# A nanobody against a Ruegeria GFA family protein

The nanobody covered a patch of short strands and adjoining loops on a GFA family protein from an unclassified Ruegeria, a surface mixing tryptophans with charged and polar side chains. Every structure and outcome here was computed, and none has been confirmed by experiment.

Target sequence, possibly one domain of the protein: MRGHCLCGKVAYEVSPPVLSCVSCHCDSCRRQCAAPMTTYFGVRDGQWRWTGEEPKRFNSSPGVERSFCPHCGTPISFRSTKMSDVLHLYVATLESPEALQPTLHVSHEEKLEWLKLGDDLPTCIGPDYTKVQPLPKA

Starting nanobody: EVQLVESGGGLVQPGGSLRLSCTASGMDISNNVLGWYRQAPGNQRELAATIFVGGYTSYADSVKGRFTISRDKNTVYLQMNSLKPEDTAVYYCHLNAPKRGKKAENYWGQGTQVTVSS

Predicted structure:
């Protein structure tokens, strides 16, 4: 699977299988993506590479590093020290975003009340989806 | 110091085969993504093949079915079959080494010339 930012300068390729795909309602994800929620998928180091320019990085909170395209601003990824070998990439940056579907809503207690969703996916409190959907062993 | 050394280039007739090798020194590459790029005169460097950790591979459309990337320990290979004049280029081995909180280091070999002509 391949993905890129709006302007195309930041680009990546990932190898199957993805470890996870979840929709997040937390404040940090809403702010980074300027959206009422966002969907991201996880891959381990060794499953992904930059095929274009690397994104710019910043620490958004303790133990969380986020990235974006410095040319067009597109949010690209984040990484947490709680899952230090996993990169999370935003599904909306995939060339074929319909190839992945979220299986879980995380940080659901932070969901905006006016956002009405028609799916029946399970929900959890907080961002740690591994409590509900453990990662496959390496 | 990390070094990538390519070998196996040369002159070959159309329809022929070559096997390129790239040996890494100065680090263990078992957990890294490796690739082969190529650059023909007057063109930009383009990705030809990638091998991921776990053995998943991807290819540029122009080489699919003719080229095979593989690896063994600290060496990555490119088997090139059914070579065409359009495959004439300098071939580069590439290693991307992600670093937490820093820009990933990109390592390139010196390149090996492949020439396909009668």
């Amino acid at each position: 699977m391949r993905g890129h930012c709006l302007c195309g300068k930041v680009a990546y390729e990932v190898s199957p299988p993805v470890l996870s795909c979840v929709s997040c309602h937390c404040d940090s994800c809403r702010r980074q993506c300027a959206a009422p929620m966002t969907t991201y998928f996880g891959v381990r180091d060794g499953q992904w590479r930059w095929t274009g320019e690397e994104p710019k990085r910043f620490n958004s909170s303790p133990g969380v590093e986020r990235s974006f395209c410095p040319h067009c601003g597109t949010p690209i990824s984040f990484r947490s020290t709680k899952m230090s070998d996993v990169l999370h990439l935003y599904v909306a940056t995939l060339e074929s975003p319909e190839a992945l579907q979220p299986t879980l809503h995380v940080s659901h207690e932070e969901k905006l009340e006016w956002l009405k969703l028609g799916d029946d996916l399970p929900t959890c409190i907080g961002p740690d989806y591994t409590k509900v959907q453990p990662l496959p062993k390496a | 110091e990390v070094q990538l050394v390519e070998s196996g280039g040369g002159l070959v007739q159309p329809g022929g085969s070559l096997r390129l090798s790239c040996t890494a020194s100065g680090m263990d590459i078992s957990n890294n993504v490796l690739g082969w790029y190529r650059q023909a005169p007057g063109n930009q460097r383009e990705l030809a093949a990638t091998i991921f950790v776990g053995g998943y591979t991807s290819y540029a459309d122009s080489v699919k079915g003719r080229f095979t990337i593989s690896r063994d320990k600290n060496t990555v290979y490119l088997q090139m079959n059914s070579l065409k004049p359009e495959d004439t280029a300098v071939y580069y081995c590439h290693l991307n080494a992600p670093k937490r909180g820093k820009k990933a280091e990109n390592y390139w070999g010196q390149g090996t010339q492949v020439t396909v002509s009668s």

Numbering is sequential along each chain, with no antibody scheme applied. At the start, the binder's Val33, Tyr37, Thr50, Phe52 and His94 surrounded target Arg49. CDR2 also reached target Glu13, Ser15 and Pro16, while CDR3 met Trp48, Glu54 and Ser84. Every change below was made in the binder and judged against the running best, initially this design.

## Trial 1: Val33 to Ile, Pro98 to Leu

Changing Val33 to Ile in CDR1 and Pro98 to Leu in CDR3 left predicted binding about the same. Ile33 kept valine's contacts with target Gly46 and Arg49, while Leu98 held target Trp48 and added Asp45. Binder Lys102 gained a salt bridge to Asp45 but also approached the like-charged target Arg79, so gains and costs may have cancelled. Neither change was kept.

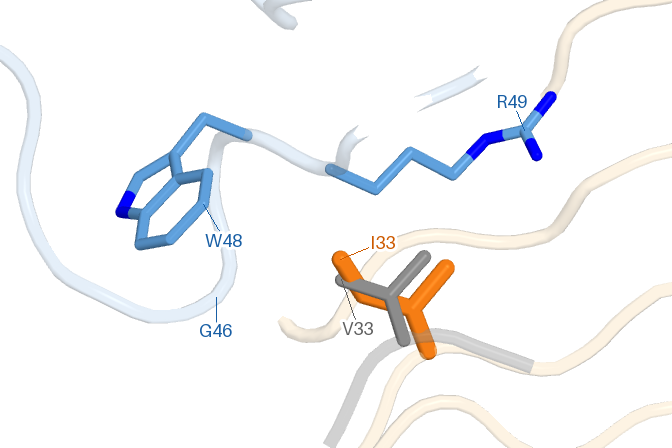
Val33 to Ile, with the old side chain gray, the new one orange, and target Gly46, Trp48 and Arg49 blue. Dashes in these pictures mark polar contacts in a single prediction; the text goes by what most predictions agree on, which may be fewer bonds.

## Trial 2: Val53 to Asn, Ser58 to Arg

The CDR2 pair Val53 to Asn and Ser58 to Arg was disfavored by the calculation. Val53 had rested against target Gly46, their backbones hydrogen bonded, and Ser58 had bonded to target Glu13. The variant could not be placed reliably, so no compensating salt bridge from Arg58 was established.

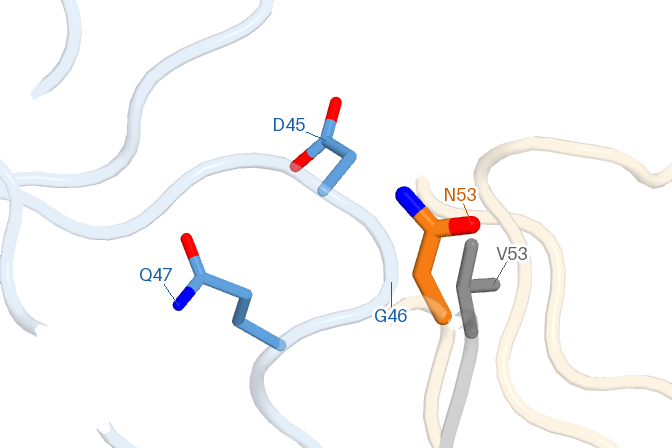
Val53 to Asn beside target Asp45, Gly46 and Gln47.

## Trial 3: Phe52 to Arg, Ala104 to Arg

With Phe52 to Arg in CDR2 and Ala104 to Arg in CDR3, the nanobody was less likely to bind, by the model. Phe52 had lain across target Glu13, Ser15, Gln47, Trp48 and Arg49, and Ala104's backbone had bonded to target Glu54. No clear arrangement emerged. Trading that ring for a positive charge near Arg49 was a plausible cost.

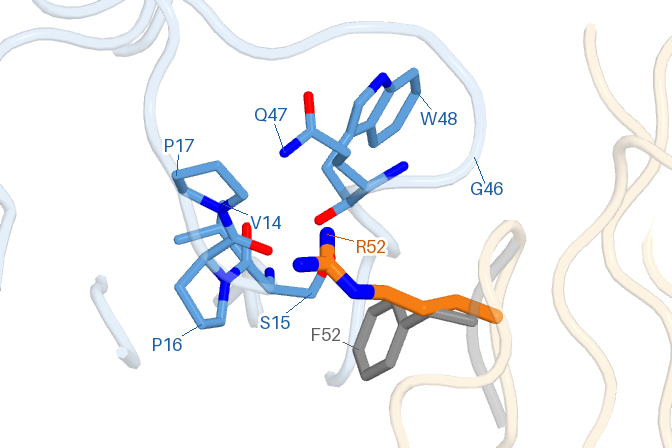
Phe52 to Arg, laid onto the earlier pose, near target Ser15, Gln47 and Trp48.

## Trial 4: Tyr59 to Val, Asn96 to Thr

Predicted binding was weaker with Tyr59 to Val in CDR2 and Asn96 to Thr in CDR3. The original residues had only grazed target Arg2 and Glu54, respectively. Such light contacts did not explain why the variant's position became uncertain.

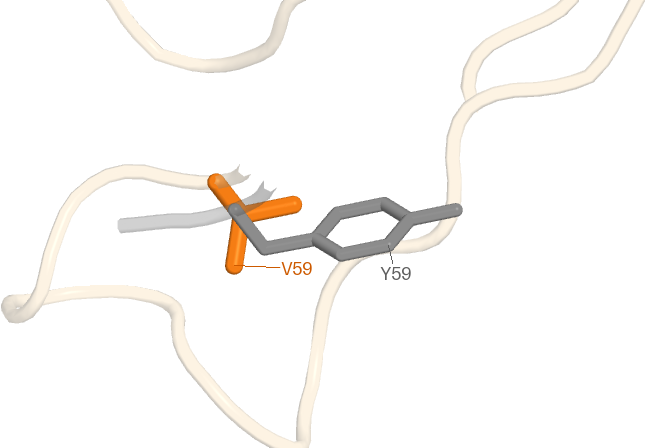
Tyr59 to Val, with no target residue close enough to draw.

## Trial 5: Val33 to Ser, Gly35 to Phe, Pro98 to Ala

The calculation disfavored Val33 to Ser and Gly35 to Phe in CDR1, combined with Pro98 to Ala, and gave no dependable geometry. Serine and alanine offered less nonpolar surface to target Gly46, Arg49 and Trp48. Gly35 had just brushed Arg49, where a phenyl ring may have lacked room.

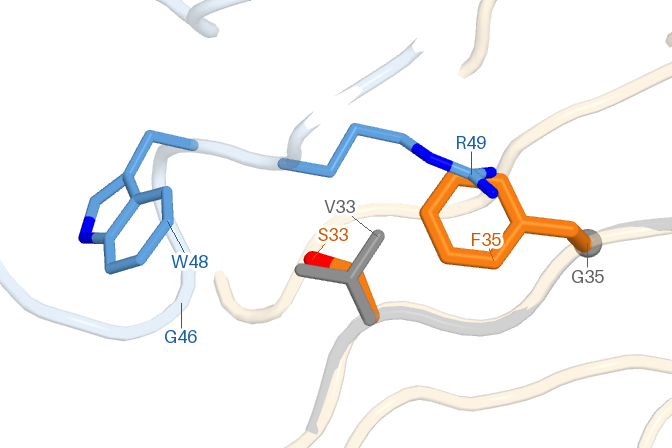
Val33 to Ser and Gly35 to Phe, laid onto the earlier pose, near target Gly46, Trp48 and Arg49.

## Trial 6: Tyr56 to Lys, Gly101 to Tyr

Tyr56 to Lys in CDR2, with Gly101 to Tyr in CDR3, weakened predicted binding. Tyr56 had covered target Ser15 and Pro16, whereas Gly101 had scarcely reached target Glu65. The new contacts were unresolved, but aromatic rings stack well against proline, and lysine may have been a poor substitute.

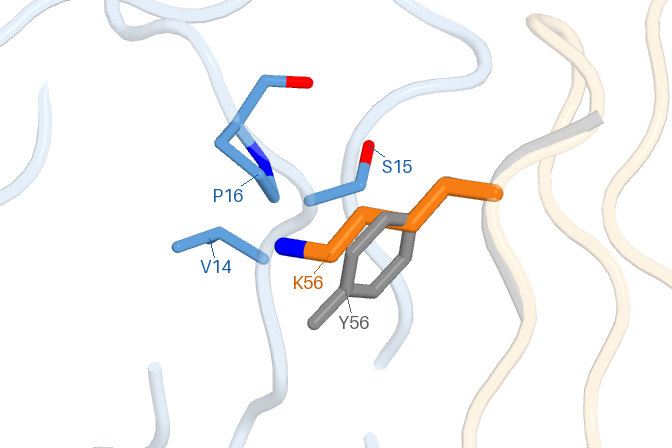
Tyr56 to Lys, laid onto the earlier pose, beside target Val14, Ser15 and Pro16.

## Trial 7: Val33 to Ile, Tyr56 to Phe, Pro98 to Ala

Combining Val33 to Ile, Tyr56 to Phe and Pro98 to Ala made binding less likely, by the model, and left the docking unsettled. Ile33 had been tolerated in trial 1. Suspicion therefore fell on the lost hydroxyl near target Ser15 and Pro16, or the lost proline ring against target Trp48.

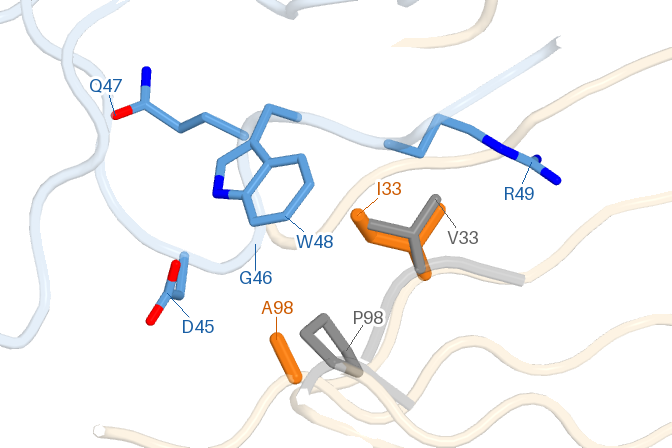
Val33 to Ile and Pro98 to Ala near target Asp45, Gly46, Trp48 and Arg49.

## Trial 8: Thr50 to Gly, Gly101 to Val, Lys102 to Tyr

Thr50 to Gly in CDR2, with Gly101 to Val and Lys102 to Tyr in CDR3, gave weaker predicted binding. The CDR3 residues had only skimmed target Glu65 and Arg57, but Thr50 had both pressed against and hydrogen bonded to target Arg49. Removing its side chain seemed the likeliest cost, although no trustworthy complex showed this.

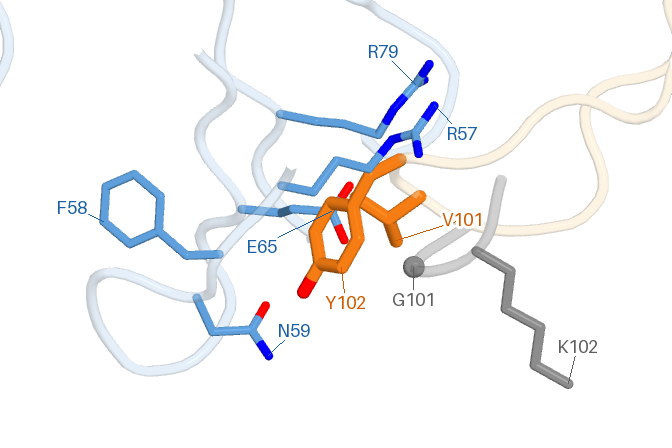
Lys102 to Tyr and Gly101 to Val, laid onto the earlier pose, near target Arg57, Glu65 and Arg79.

## Trial 9: Val33 to Ile, Val53 to Ala, Asn96 to Phe

Val33 to Ile, Val53 to Ala and Asn96 to Phe were together strongly favored by the calculation. Where Asn96 had hardly met target Glu54, Phe96 lay against target Trp48, Arg49 and Trp50, a surface suited to a large aromatic ring. Ile33 added Trp48 to its contacts, and Ala53 preserved the backbone bond to target Gly46. Binder Arg100 and Lys103 also gained contact with target Arg79 and Glu54, respectively.

Better coverage of the tryptophans probably mattered, though no single change was isolated. All three were carried into the new running best.

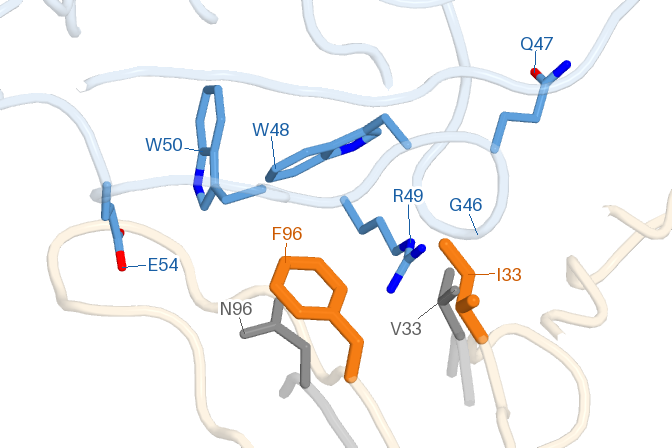
Val33 to Ile and Asn96 to Phe near target Trp48, Arg49, Trp50 and Glu54.

## Trial 10: Asn31 to Ser, Gly54 to Asn, Pro98 to Leu

Predicted binding was much weaker after Asn31 to Ser in CDR1, Gly54 to Asn in CDR2 and Pro98 to Leu. Asn31 had grazed target Asp45 and Gly46, Gly54 had lacked a steady partner, and Pro98 had sat against target Asp45 and Trp48. With no reliable placement, the cause stayed unclear.

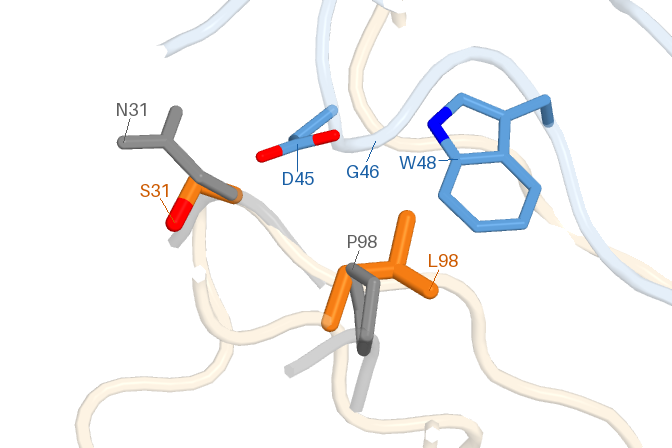
Pro98 to Leu and Asn31 to Ser, laid onto the earlier pose, near target Asp45, Gly46 and Trp48.

## Trial 11: Phe52 to His, Arg100 to Tyr, Ala104 to Ser

Phe52 to His, Arg100 to Tyr and Ala104 to Ser left the design far less likely to bind, by the model, and its orientation undetermined. Histidine put a smaller, more polar ring against target Glu13, Val14, Ser15 and Gln47. Tyrosine may not have reproduced Arg100's hydrogen bonds to target Ser84. Ala104 had bonded to target Glu54 through its backbone, which serine could in principle retain.

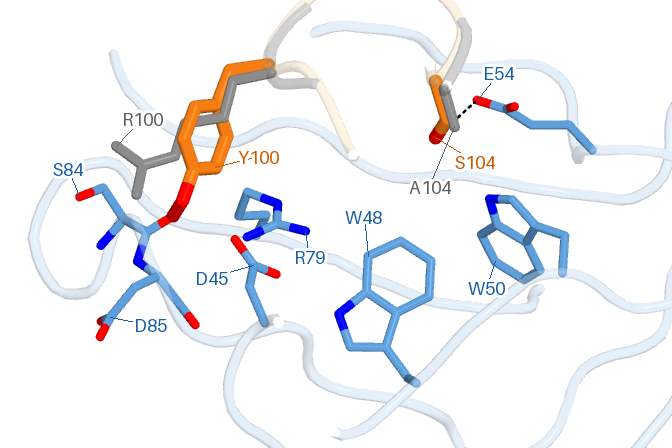
Arg100 to Tyr and Ala104 to Ser near target Asp45, Glu54, Arg79 and Ser84.

## Trial 12: Asn31 to Ser, Pro98 to Leu

Asn31 to Ser with Pro98 to Leu was strongly disfavored by the calculation. The original residues had bordered target Asp45, Gly46 and Trp48, and the variant again had no clear footing. Trial 10's loss thus did not require Asn54. Since Leu98 had been tolerated in trial 1, the pairing or the background may have mattered.

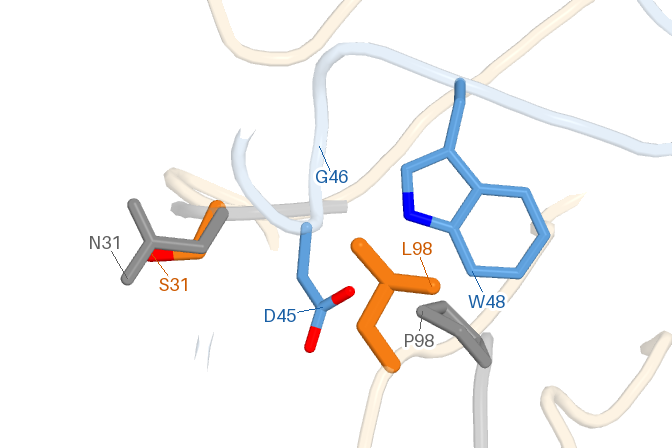
Pro98 to Leu and Asn31 to Ser, overlaid on the earlier pose, beside target Asp45, Gly46 and Trp48.

## Trial 13: Ile29 to Val, Gly101 to His

Ile29 to Val in CDR1 and Gly101 to His in CDR3 strengthened predicted binding. Neither residue at position 29 touched the target steadily. His101 kept glycine's faint contacts with target Arg57 and Glu65 and just reached Arg79. These small differences explained little, and an effect on loop shape was possible. Both changes joined the running best.

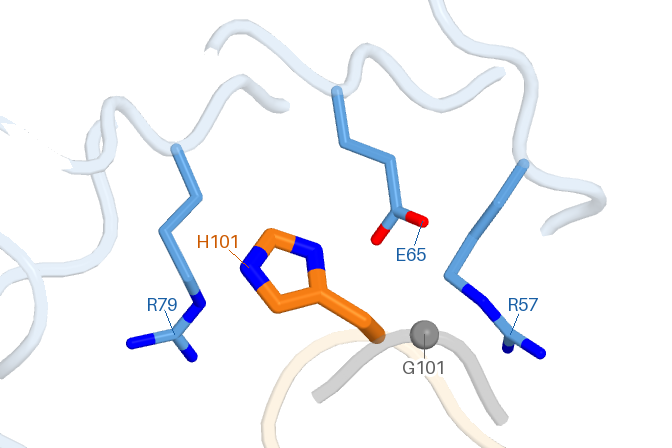
Gly101 to His near target Arg57, Glu65 and Arg79.

## Trial 14: Gly54 to Asn, Arg100 to Gly

With Gly54 to Asn and Arg100 to Gly, predicted binding was far weaker. Arg100 had formed a salt bridge with target Asp45, bonded to Ser84's backbone and leaned against Arg79, Ser84 and Asp85. Glycine offered only a backbone bond to Arg79, and binder Ala104 lost its bond to target Glu54. Asn54's new hydrogen bonds to target Ser15 and the Pro16 backbone evidently could not compensate.

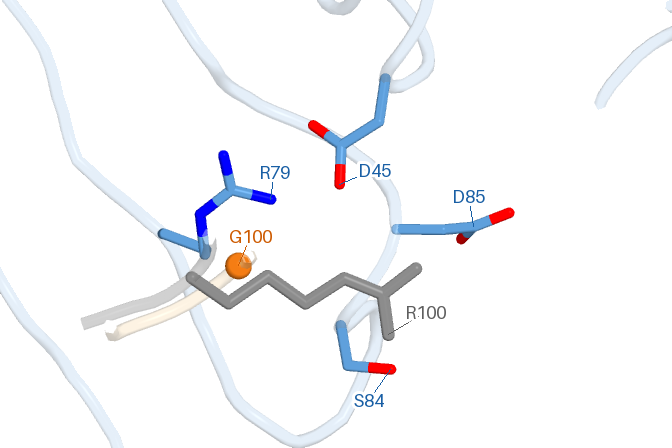
Arg100 to Gly near target Asp45, Arg79, Ser84 and Asp85.

## Trial 15: Asn31 to Ser, Gly54 to Asn

The calculation had no real preference between the running best and Asn31 to Ser with Gly54 to Asn. Ser31 stayed peripheral, near target Asp45 and Gly46. Asn54 again bonded to target Ser15 and Pro16, while binder Phe52 lost contact with target Trp48. Neither change was kept, but tolerance of Asn54 pointed to Arg100's removal as the main cost in trial 14.

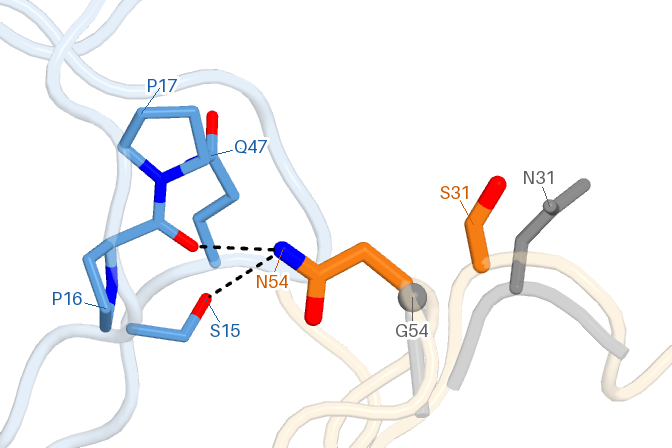
Gly54 to Asn and Asn31 to Ser, with target Ser15, Pro16, Pro17 and Gln47.

## Trial 16: Gly54 to Asn, Pro98 to Leu, Glu105 to Lys

Gly54 to Asn, Pro98 to Leu and, in CDR3, Glu105 to Lys left the design about as likely to bind, by the model. Asn54 bonded to target Pro16's backbone, Leu98 matched proline's contacts, and position 105 remained without a steady partner. The salt bridge to target Asp45 passed from binder Arg100 to Lys102, suggesting an even trade. The running best stood.

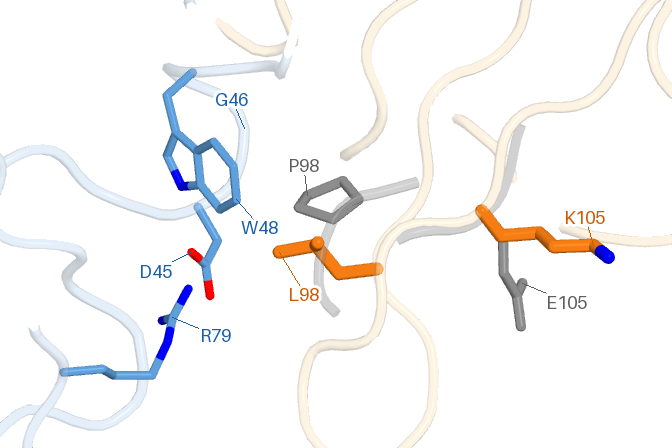
Pro98 to Leu and Glu105 to Lys, with target Asp45, Gly46, Trp48 and Arg79.

## Trial 17: Ile33 to Tyr, Phe52 to Met

The calculation heavily disfavored Ile33 to Tyr with Phe52 to Met and found no convincing fit. Both original residues had touched target Trp48 and Arg49, with Phe52 extending to Glu13, Val14, Ser15 and Gln47. Tyrosine may have crowded this surface, or flexible methionine may have covered it less well than a flat ring.

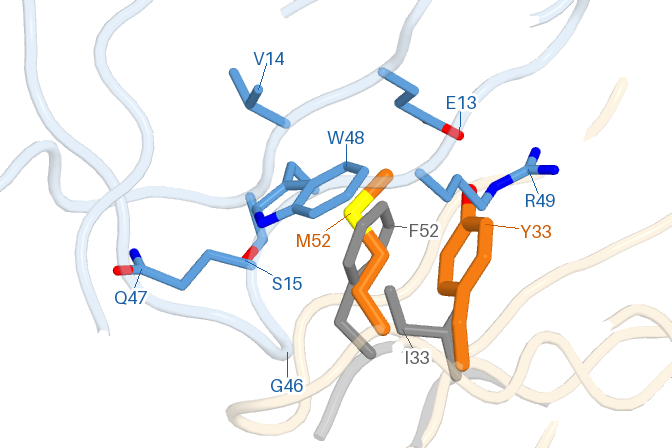
Phe52 to Met and Ile33 to Tyr, laid onto the earlier pose, near target Glu13, Ser15, Trp48 and Arg49.

## The resulting design

The overall best came from trial 13 and carried Ile29 to Val, Val33 to Ile, Val53 to Ala, Asn96 to Phe and Gly101 to His. Its predicted binding was much stronger than the starting design's, with moderate confidence in the interface.

Final nanobody: EVQLVESGGGLVQPGGSLRLSCTASGMDVSNNILGWYRQAPGNQRELAATIFAGGYTSYADSVKGRFTISRDKNTVYLQMNSLKPEDTAVYYCHLFAPKRHKKAENYWGQGTQVTVSS

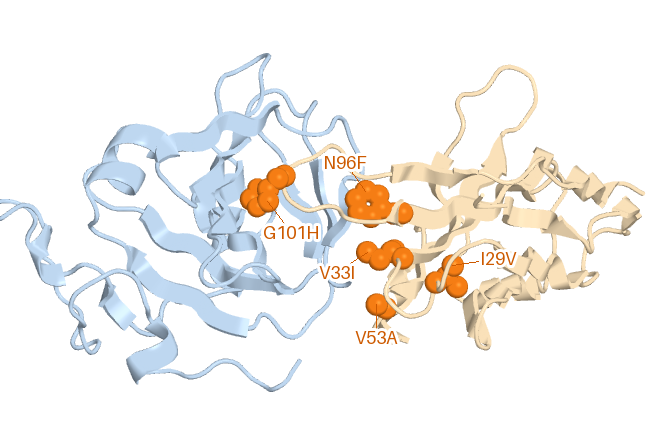
The whole final complex, with the target pale blue, the binder pale orange and side chains differing from the start as orange spheres.

## What this target wants from a binder

The predictions favored nonpolar cover over target Trp48, Arg49 and Trp50, supplied by aromatic Phe52 and Phe96, aliphatic Ile33 and the ring of Pro98. Around that core, the favored designs kept hydrogen bonds from binder Tyr37 and Thr50 to target Arg49, and from Ser58 to target Glu13. They also retained Tyr56 against target Pro16, backbone bonds from positions 53 and 104 to target Gly46 and Glu54, and a long, positive Arg100 reaching target Asp45 and Ser84.

The calculations disfavored variants that replaced Phe52, Tyr56 or Arg100, stripped Thr50's side chain, or paired Ser31 with Leu98. Extra hydrogen bonds from position 54 brought no net predicted gain. Because changes always came in groups, these preferences remain inferences about individual residues.